Swaps in an antibody Fv against a Chitinophagaceae peptidase-domain protein

The target is the Peptidase S24/S26A/S26B/S26C domain-containing protein from a Chitinophagaceae bacterium.

Target sequence: MLINLAFKMPAMNQISEIAHTVNRELATGNSSTRLLKMNGSSMVADGIKDGDILIVEENFKEVNGKIILARLEGMLLVRRMELQGRRMRLLSGGNYFAPLEVDPYADFKILGIVQFVMHPL

Starting Fv, numbered sequentially along each chain: VH: EVQLVQSGAEVKKPGESLRISCKGSGYIFTDYVISWVRQMPGKGLEWMGRINPFISNTNYSPSFQGHVTLSADKSISTAYLQWSSLKASDTAIYYCARGRTTRSGAKFSWGQGTLVTVSS VL: DIQMTQSPSSLSASVGDRVTITCRASQSINNRLNWYQQKPGKAPKLLIYAASNLASGVPSRFSGRLSGTDFTLTISSLQPEDFATYYCQQLYDDPDTFGQGTKVEIK

In silico complex, binder last:
């Protein structure tokens, strides 16, 4: 149920797209970088598969057009950010999900930018 | 307790610069947008603009675009409203307000206001 | 810009009266409208959000309703502490425009 924000929000039975945090700070040598495991296929068209390791930069400036890790109404999402004036949209790879339009007053936080993806073999 | 504490009253002359502040406490500052609202003497409320202090995204009312600047210093949980050149018509009370609407309700809190008087 | 036409600009009423204040939006804004109360010398206070939802701690005599682009704030039984100015604000699109306000005076 979406109070005041009833746009193209995901279904209420949300599934977090991050299964667990992989503590691999040493892999990058940067304390503002996190390794997280992707859970789901929403970004396959952008080259991120279920089970991939995401290298996420938490110290960021530019978000528009980037693939971000975000929390929206308690749900962790990996999406491409589209910011144009007031409009903030979260885009999945291809058309896996409809675009999410995020209201400026929503419970929304960008946690970091996905810089690289490691595909376990 | 959530508080938005604004800087004190100001008396200025036309053409002077001014920056007033709005310090948030009792909540995670970067989790809420901050709006600025003008109230001229005896008049209603006017929306001036909004800043997202986490990403420094700003949106201005066309009436204030180019006349004021919104900024924030998230390290000290403070938002700013700034004029490079005040006009007598800038005499007003200025409020900051934080707002969020969630599934379970809305949280809108206002600072106490800052009186700015601009006169010769 | 979305215009919010608020009426009346002022009214006088007695304790116990039913008071209705109206805001009309110049275009559809869905339910993206807040109502505020402002007492002299004080910051505004949220009464109603999303057109019809009572904010936390607000007495149940306050209610909000929408029909198309017409929004109403109703005080079912006016109390002495309800002497104030009331504003609507749309939050649908920038600028987040306020109505011009309604001053409620208690006789």
């Amino acid at each position: 149920m979406l109070i005041n924000l009833a746009f193209k929000m995901p279904a209420m039975n949300q599934i977090s797209e991050i299964a667990h945090t992989v503590n691999r700070e040493l892999a990058t040598g940067n304390s503002s970088t996190r390794l997280l495991k992707m859970n789901g296929s929403s970004m396959v068209a952008d080259g991120i598969k279920d089970g991939d390791i995401l290298i996420v930069e938490e110290n960021f400036k530019e978000v528009n057009g980037k693939i971000i890790l975000a929390r929206l109404e308690g749900m962790l999402l990996v999406r491409r950010m589209e910011l144009q004036g007031r409009r903030m949209r979260l885009l999945s790879g291809g058309n896996y999900f409809a675009p999410l339009e995020v209201d400026p007053y929503a419970d929304f936080k960008i946690l970091g930018i996905v810089q690289f993806v490691m595909h376990p073999l | 307790e959530v508080q938005l504490v604004q800087s004190g009253a100001e008396v200025k002359k036309p053409g002077e610069s001014l920056r007033i502040s709005c310090k948030g406490s009792g909540y995670i500052f970067t989790d809420y947008v901050i709006s600025w609202v003008r109230q001229m003497p005896g008049k209603g409320l006017e929306w001036m603009g909004r800043i997202n202090p986490f990403i420094s995204n700003t949106n201005y009312s066309p009436s204030f675009q180019g006349h004021v600047t919104l900024s924030a210093d998230k390290s000290i949980s403070t938002a700013y409203l700034q004029w490079s050149s005040l006009k007598a018509s800038d005499t007003a009370i200025y409020y900051c307000a934080r707002g969020r609407t969630t599934r379970s309700g809305a949280k809108f809190s206002w600072g106490q206001g800052t009186l700015v008087t601009v006169s010769s | 810009d979305i215009q919010m036409t608020q009426s009346p600009s002022s009214l006088s009423a007695s304790v116990g009266d039913r008071v209705t204040i109206t805001c009309r939006a110049s275009q559809s804004i869905n339910n993206r409208l807040n109502w505020y109360q402002q007492k002299p010398g004080k910051a505004p206070k949220l009464l109603i959000y999303a057109a019809s939802n009572l904010a936390s701690g607000v007495p149940s005599r306050f209610s909000g309703r929408l029909s198309g682009t017409d929004f109403t704030l109703t005080i079912s039984s006016l109390q002495p502490e309800d002497f104030a100015t009331y504003y609507c604000q749309q939050l649908y699109d920038d600028p987040d425009t306020f109505g011009q306000g309604t001053k409620v005076e208690i006789k």

Every structure and every effect on binding described here is a computed prediction, not a measurement.

1. What happens with heavy-chain Asn52→Arg, in CDR-H2, where the asparagine has no lasting contact with the target? The variant scores above the starting design, and the swap is kept. Arg52 lies against target Met88 and Pro104. Elsewhere, heavy-chain Arg100 picks up target Ala106, while heavy-chain Arg50 loses its packing against target Tyr105. The longer side chain probably spans a gap that asparagine cannot.

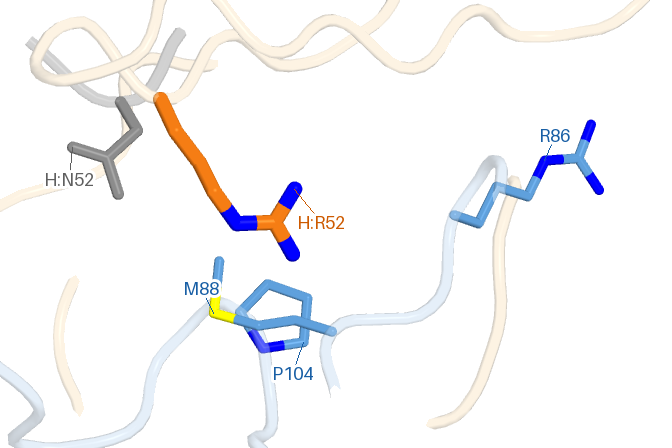
Heavy-chain Asn52→Arg, with the old side chain in gray, the new one in orange, and target Arg86, Met88 and Pro104 in blue. Only one of the repeated predictions is pictured each time, with dashes for its possible hydrogen bonds; only those that persist from model to model count as bonds in the text.

2. How does heavy-chain Arg52→Tyr fare, putting a ring where arginine meets target Met88 and Pro104? It scores far below the best design so far, so arginine stays. The modelled complex is too uncertain for its contacts to be read. One possibility is that a rigid ring cannot fit a space that a flexible arginine threads into.

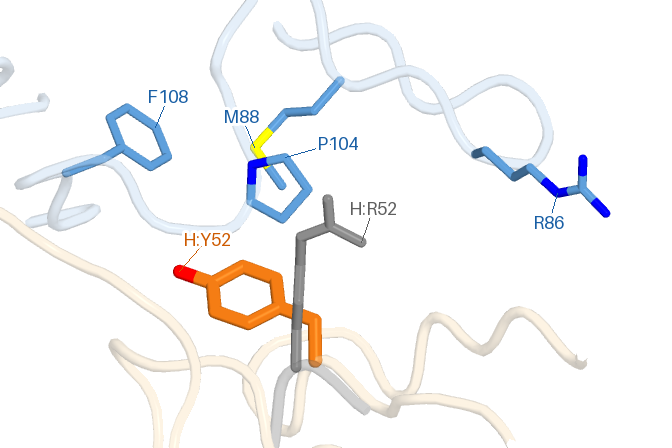
Heavy-chain Arg52→Tyr, overlaid on the earlier design's pose, with target Arg86, Met88, Pro104 and Phe108.

3. In CDR-H3, heavy-chain Thr102 rests against target Asp107; what does Thr102→Tyr do? This step scores below the best design so far and is dropped. Tyr102 finds no stable partner, and contacts shift around it: heavy-chain Arg52, Arg100 and Arg103 lose target Pro104, Ala106 and Glu73, respectively, although heavy-chain Arg50 and Thr101 gain contact with target Tyr105. The bulky ring may force the loop to sit differently.

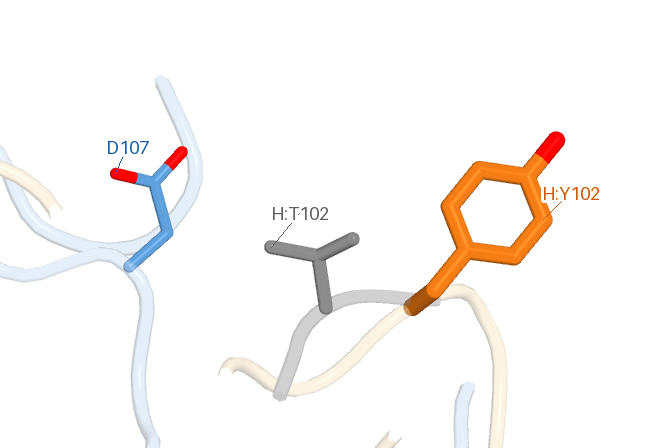
Heavy-chain Thr102→Tyr beside target Asp107.

4. What comes of light-chain Leu91→Val, which shortens a CDR-L3 side chain touching target Tyr105? Valine scores below the best design so far, and leucine is retained. Val91 still touches that tyrosine, while the salt bridge from heavy-chain Arg103 to target Glu73 disappears. The contacts offer no clear explanation, though the shorter side chain may fit the ring less snugly.

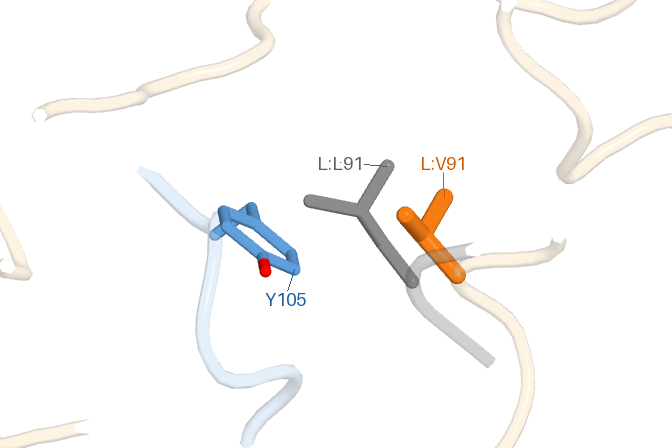
Light-chain Leu91→Val next to target Tyr105.

5. Heavy-chain Ile55 contacts target Val63 from CDR-H2, so what is the effect of Ile55→Val? The result is about level with the best design so far, and isoleucine stays. Val55 touches target Val63 and Leu83, and heavy-chain Asn57 now reaches target Leu83 and hydrogen-bonds to the backbone of Gly85. Heavy-chain Arg103 again loses target Glu73. This hydrophobic patch seems to accept either branched side chain.

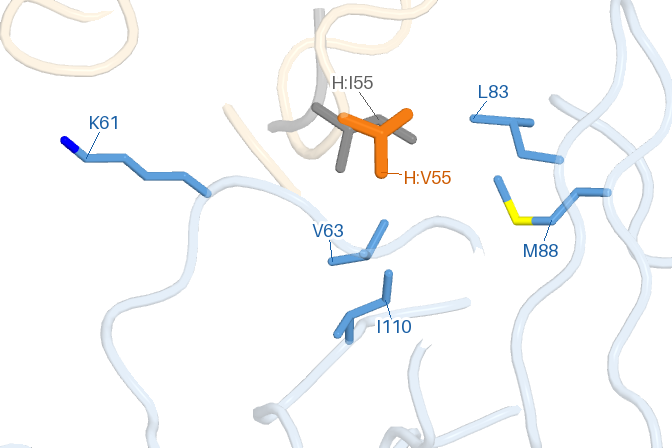
Heavy-chain Ile55→Val among target Lys61, Val63, Leu83, Met88 and Ile110.

6. What about heavy-chain Arg52→Phe, which offers target Met88 and Pro104 a purely hydrophobic ring in place of the arginine they touch? The design scores far below the best so far and is discarded. No reliable binding arrangement emerges. Since phenylalanine and tyrosine fare alike, the tyrosine hydroxyl is unlikely to be the problem; the position probably depends on arginine's reach, flexibility or polar tip.

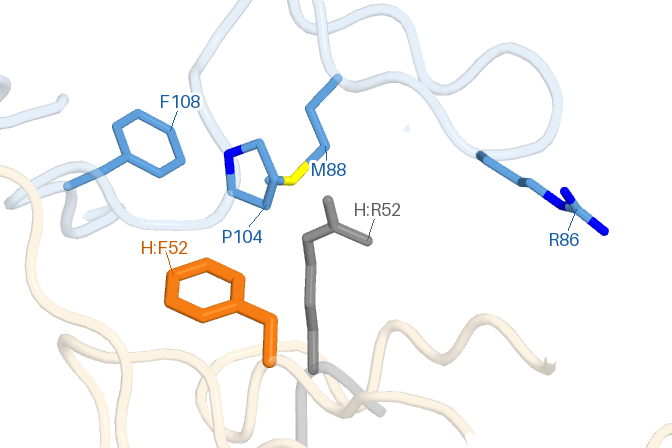
Heavy-chain Arg52→Phe with target Arg86, Met88, Pro104 and Phe108.

7. How does the design respond to heavy-chain Asp31→His, at a CDR-H1 residue that forms a salt bridge with target Lys109? It scores far below the best design so far, and aspartate remains. The antibody cannot be placed on the target with confidence, leaving the new contacts unknown. A mostly neutral histidine cannot replace a negative charge, so loss of the pairing with lysine is the likely cause.

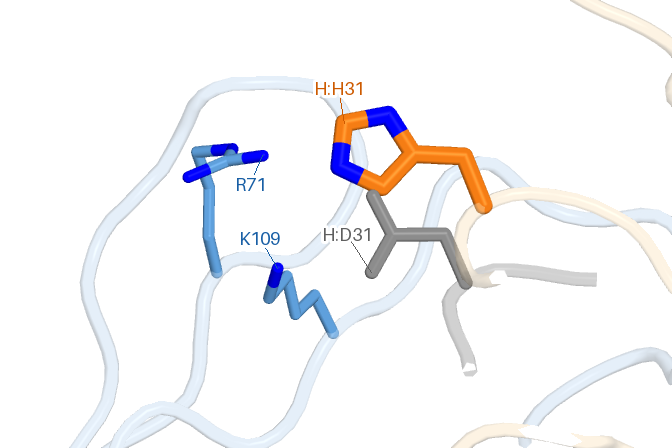
Heavy-chain Asp31→His near target Arg71 and Lys109.

8. Heavy-chain Asn57, in CDR-H2, has no consistent partner on the target; what follows from Asn57→Phe? The swap scores above the best design so far and is carried forward. Phe57 settles against target Leu83, Arg86 and Met88, and heavy-chain Arg50 gains packing and a hydrogen bond with target Tyr105. Covering the hydrophobic leucine and methionine appears to outweigh two lost contacts, heavy-chain Arg52 with target Pro104 and heavy-chain Arg103 with target Glu73.

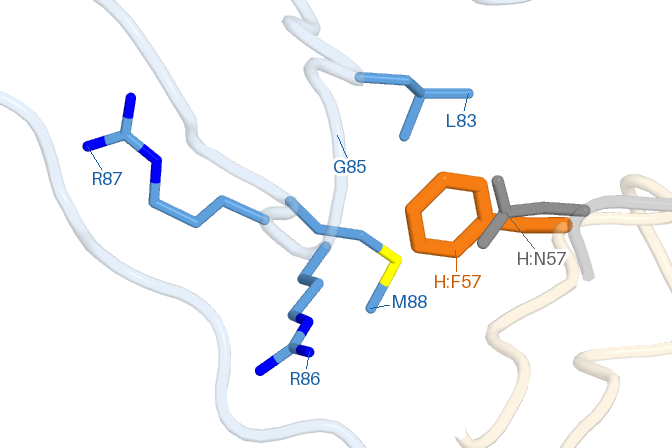
Heavy-chain Asn57→Phe with target Leu83, Gly85, Arg86, Arg87 and Met88.

9. What does light-chain Asp94→Pro do in CDR-L3, where the aspartate lies against target Arg86 and hydrogen-bonds to it through the backbone? It scores about the same as the best design so far and is not adopted. Proline preserves both interactions, although heavy-chain Arg50 loses its hydrogen bond to target Tyr105. In this design, backbone placement seems to matter more at position 94 than charge does.

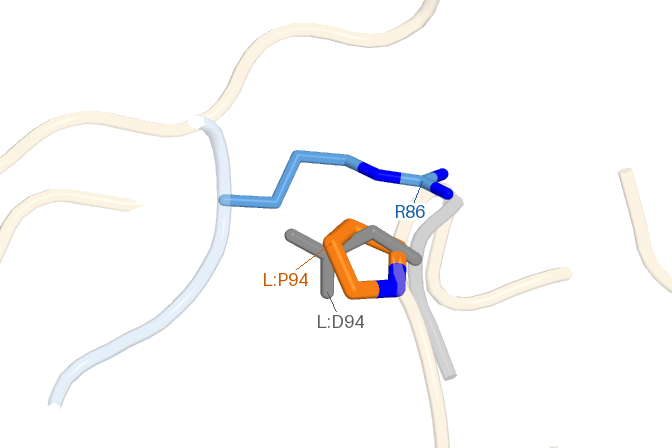
Light-chain Asp94→Pro beside target Arg86.

10. With heavy-chain Thr102 now only grazing target Glu73 and Asp107, how does Thr102→Lys compare? It scores on a par with the best design so far, so threonine stays. Despite the nearby acids, lysine forms no lasting contact. Heavy-chain Arg52 gains contacts with target Ala106 and Phe108, while heavy-chain Arg100 loses target Ala106 and light-chain Leu91 loses target Tyr105. The flexible lysine may simply turn toward solvent, which could be harder for a tyrosine ring.

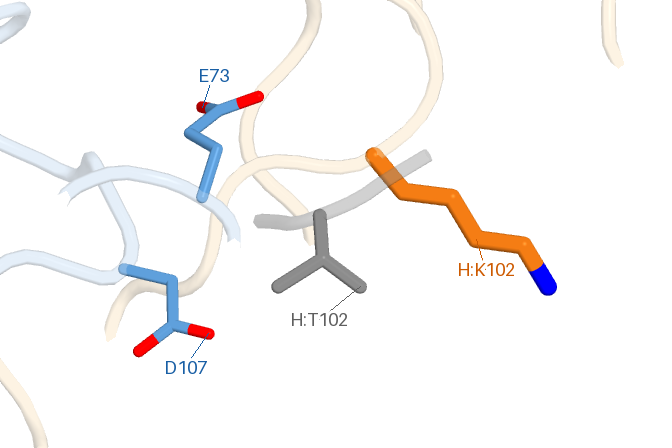
Heavy-chain Thr102→Lys with target Glu73 and Asp107.

11. What happens when heavy-chain Phe54→Gln replaces a CDR-H2 ring that leans on target Phe60? Glutamine scores above the best design so far and is kept. It lies along target Lys109 and Ile110 and hydrogen-bonds to the Ile110 backbone, while heavy-chain Thr30 gains a hydrogen bond to target Lys109. The likely advantage is that an amide can satisfy an exposed backbone group on this strand, as a phenyl ring cannot.

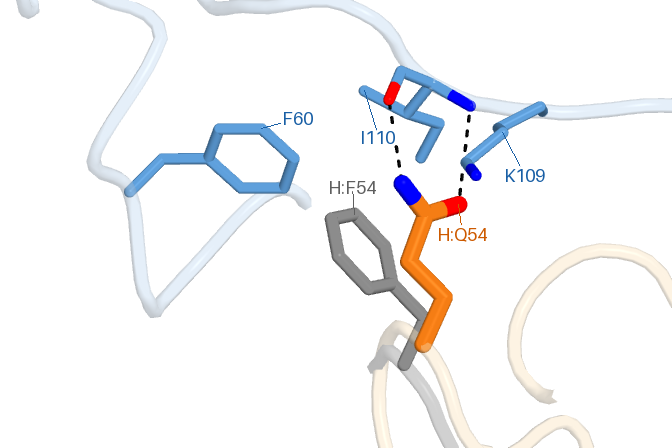
Heavy-chain Phe54→Gln with target Phe60, Lys109 and Ile110.

12. Heavy-chain Thr101, in CDR-H3, shares a backbone-to-backbone hydrogen bond with target Tyr105; what does Thr101→Val change? The variant roughly ties with the best design so far and is set aside. Valine keeps the bond and adds packing against the same tyrosine, while heavy-chain Gln54 loses contact with target Lys109. A main-chain bond needs no threonine hydroxyl, which may be why a similarly shaped residue serves as well.

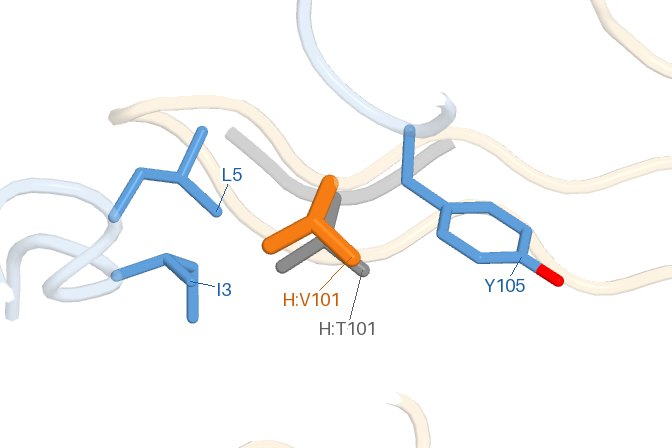
Heavy-chain Thr101→Val, with the earlier binder overlaid on the new pose, near target Ile3, Leu5 and Tyr105.

13. How does heavy-chain Arg50→Lys fare, given that this CDR-H2 arginine touches target Pro104 and Tyr105 and hydrogen-bonds to the latter? Lysine scores below the best design so far, and arginine is retained. Lys50 keeps the proline contact but loses both interactions with the tyrosine. Positive charge alone seems insufficient. Because the hydrogen bond vanishes in step 9 at no evident cost, packing by arginine's broad, flat tip may be the more important loss.

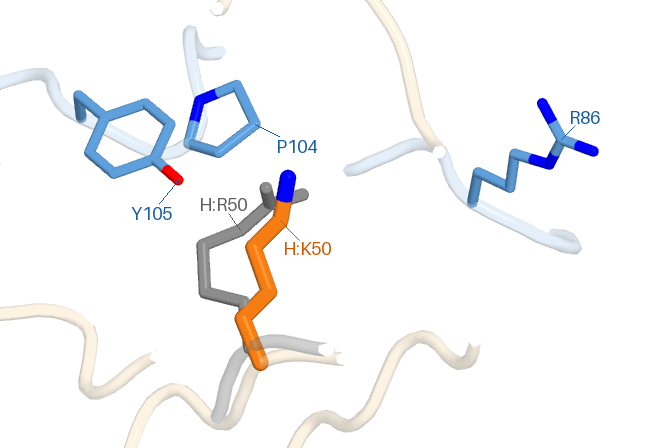
Heavy-chain Arg50→Lys with target Arg86, Pro104 and Tyr105.

14. What is the effect of light-chain Asp93→Met, at a CDR-L3 position with no persistent target contact? The design scores about even with the best so far, and the swap is left out. Methionine finds no partner either, and the other contacts are unchanged. Extra hydrophobic surface presumably offers little when it has nothing to cover.

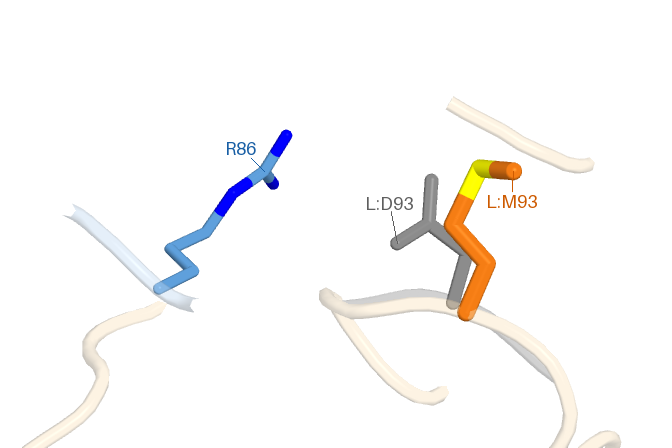
Light-chain Asp93→Met shown with target Arg86.

15. And light-chain Asp93→Asn, which keeps the shape of that unengaged aspartate but removes its charge? It scores much like the best design so far and is not taken up. Asn93 does form a hydrogen bond with target Lys8. Such a bond, probably at the exposed rim of the interface, may do little more than replace one with water.

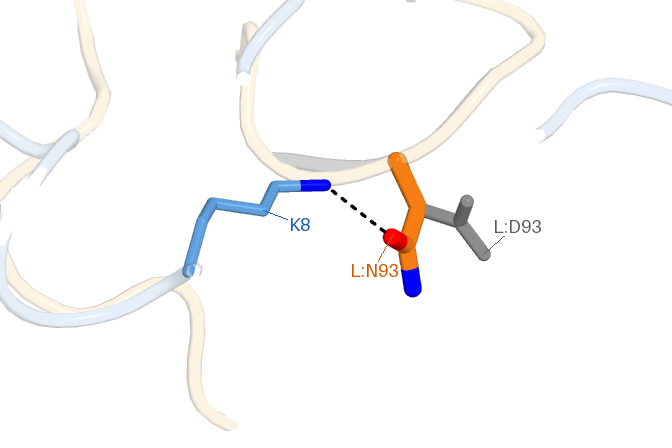
Light-chain Asp93→Asn and target Lys8, with the earlier binder overlaid on the new pose.

16. What if light-chain Asp93→Ala trims the same partnerless side chain to a methyl group? Alanine scores neither clearly above nor clearly below the best design so far, so aspartate stays. Ala93 makes no stable contact with the target. Together with methionine and asparagine, it suggests that this side chain contributes little to predicted binding.

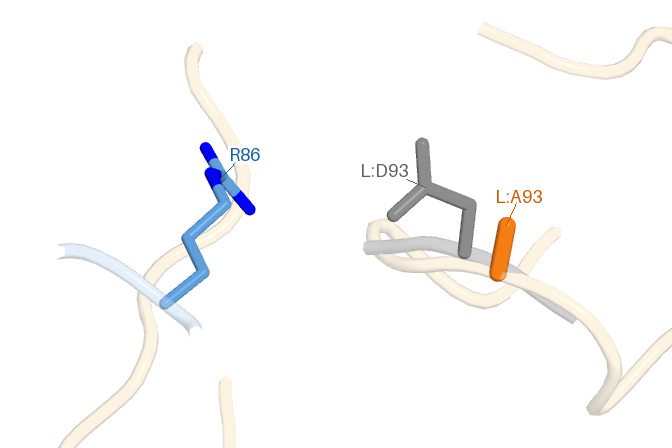
Light-chain Asp93→Ala shown with target Arg86.

The best design overall is the one from step 11, carrying heavy-chain Asn52→Arg, Phe54→Gln and Asn57→Phe, all in CDR-H2. It scores far above the starting design, and its interface is predicted with confidence.

Final sequence: VH: EVQLVQSGAEVKKPGESLRISCKGSGYIFTDYVISWVRQMPGKGLEWMGRIRPQISFTNYSPSFQGHVTLSADKSISTAYLQWSSLKASDTAIYYCARGRTTRSGAKFSWGQGTLVTVSS VL: DIQMTQSPSSLSASVGDRVTITCRASQSINNRLNWYQQKPGKAPKLLIYAASNLASGVPSRFSGRLSGTDFTLTISSLQPEDFATYYCQQLYDDPDTFGQGTKVEIK

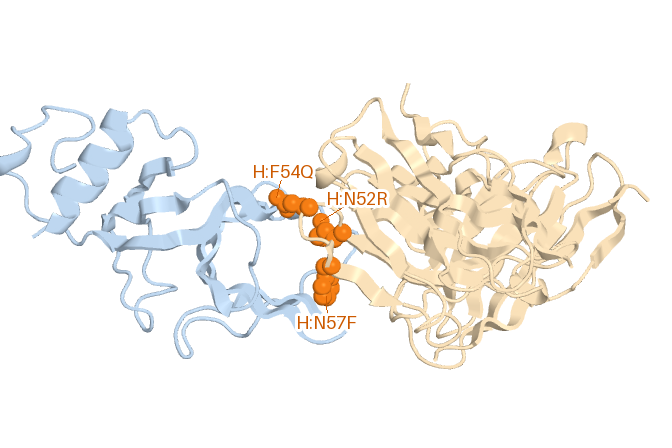
The whole final complex, with the target in pale blue, the binder in pale orange and the side chains that differ from the start as orange spheres.

What does this target want from a binder? The predictions favor surrounding target Tyr105, using heavy-chain Val33, Arg50 and Phe108, the backbone of heavy-chain Thr101, and light-chain Leu91 and Asp96. In heavy-chain CDR-H2, they favor arginine at 52, which in the final model lies against target Met88 and Phe108 and hydrogen-bonds to the backbone of target Pro104 and Phe108. They also favor glutamine at 54 for the backbone of target Ile110, a branched hydrophobic residue at 55 for target Val63, and phenylalanine at 57 over target Leu83 and Met88.

Charge pairs complete the modelled interface. Heavy-chain Asp31 meets target Arg71 and Lys109 and appears best kept acidic. Heavy-chain Arg100 pairs with target Asp107 and light-chain Arg32 with target Asp103, though no swap tests either.

Light-chain positions 93 and 94 and heavy-chain position 101 tolerate the swaps tried without benefiting from them. The predictions argue against aromatic rings at heavy-chain 52 and histidine at heavy-chain 31 most strongly, and also against tyrosine at heavy-chain 102 and shorter substitutes for heavy-chain Arg50 or light-chain Leu91 beside target Tyr105.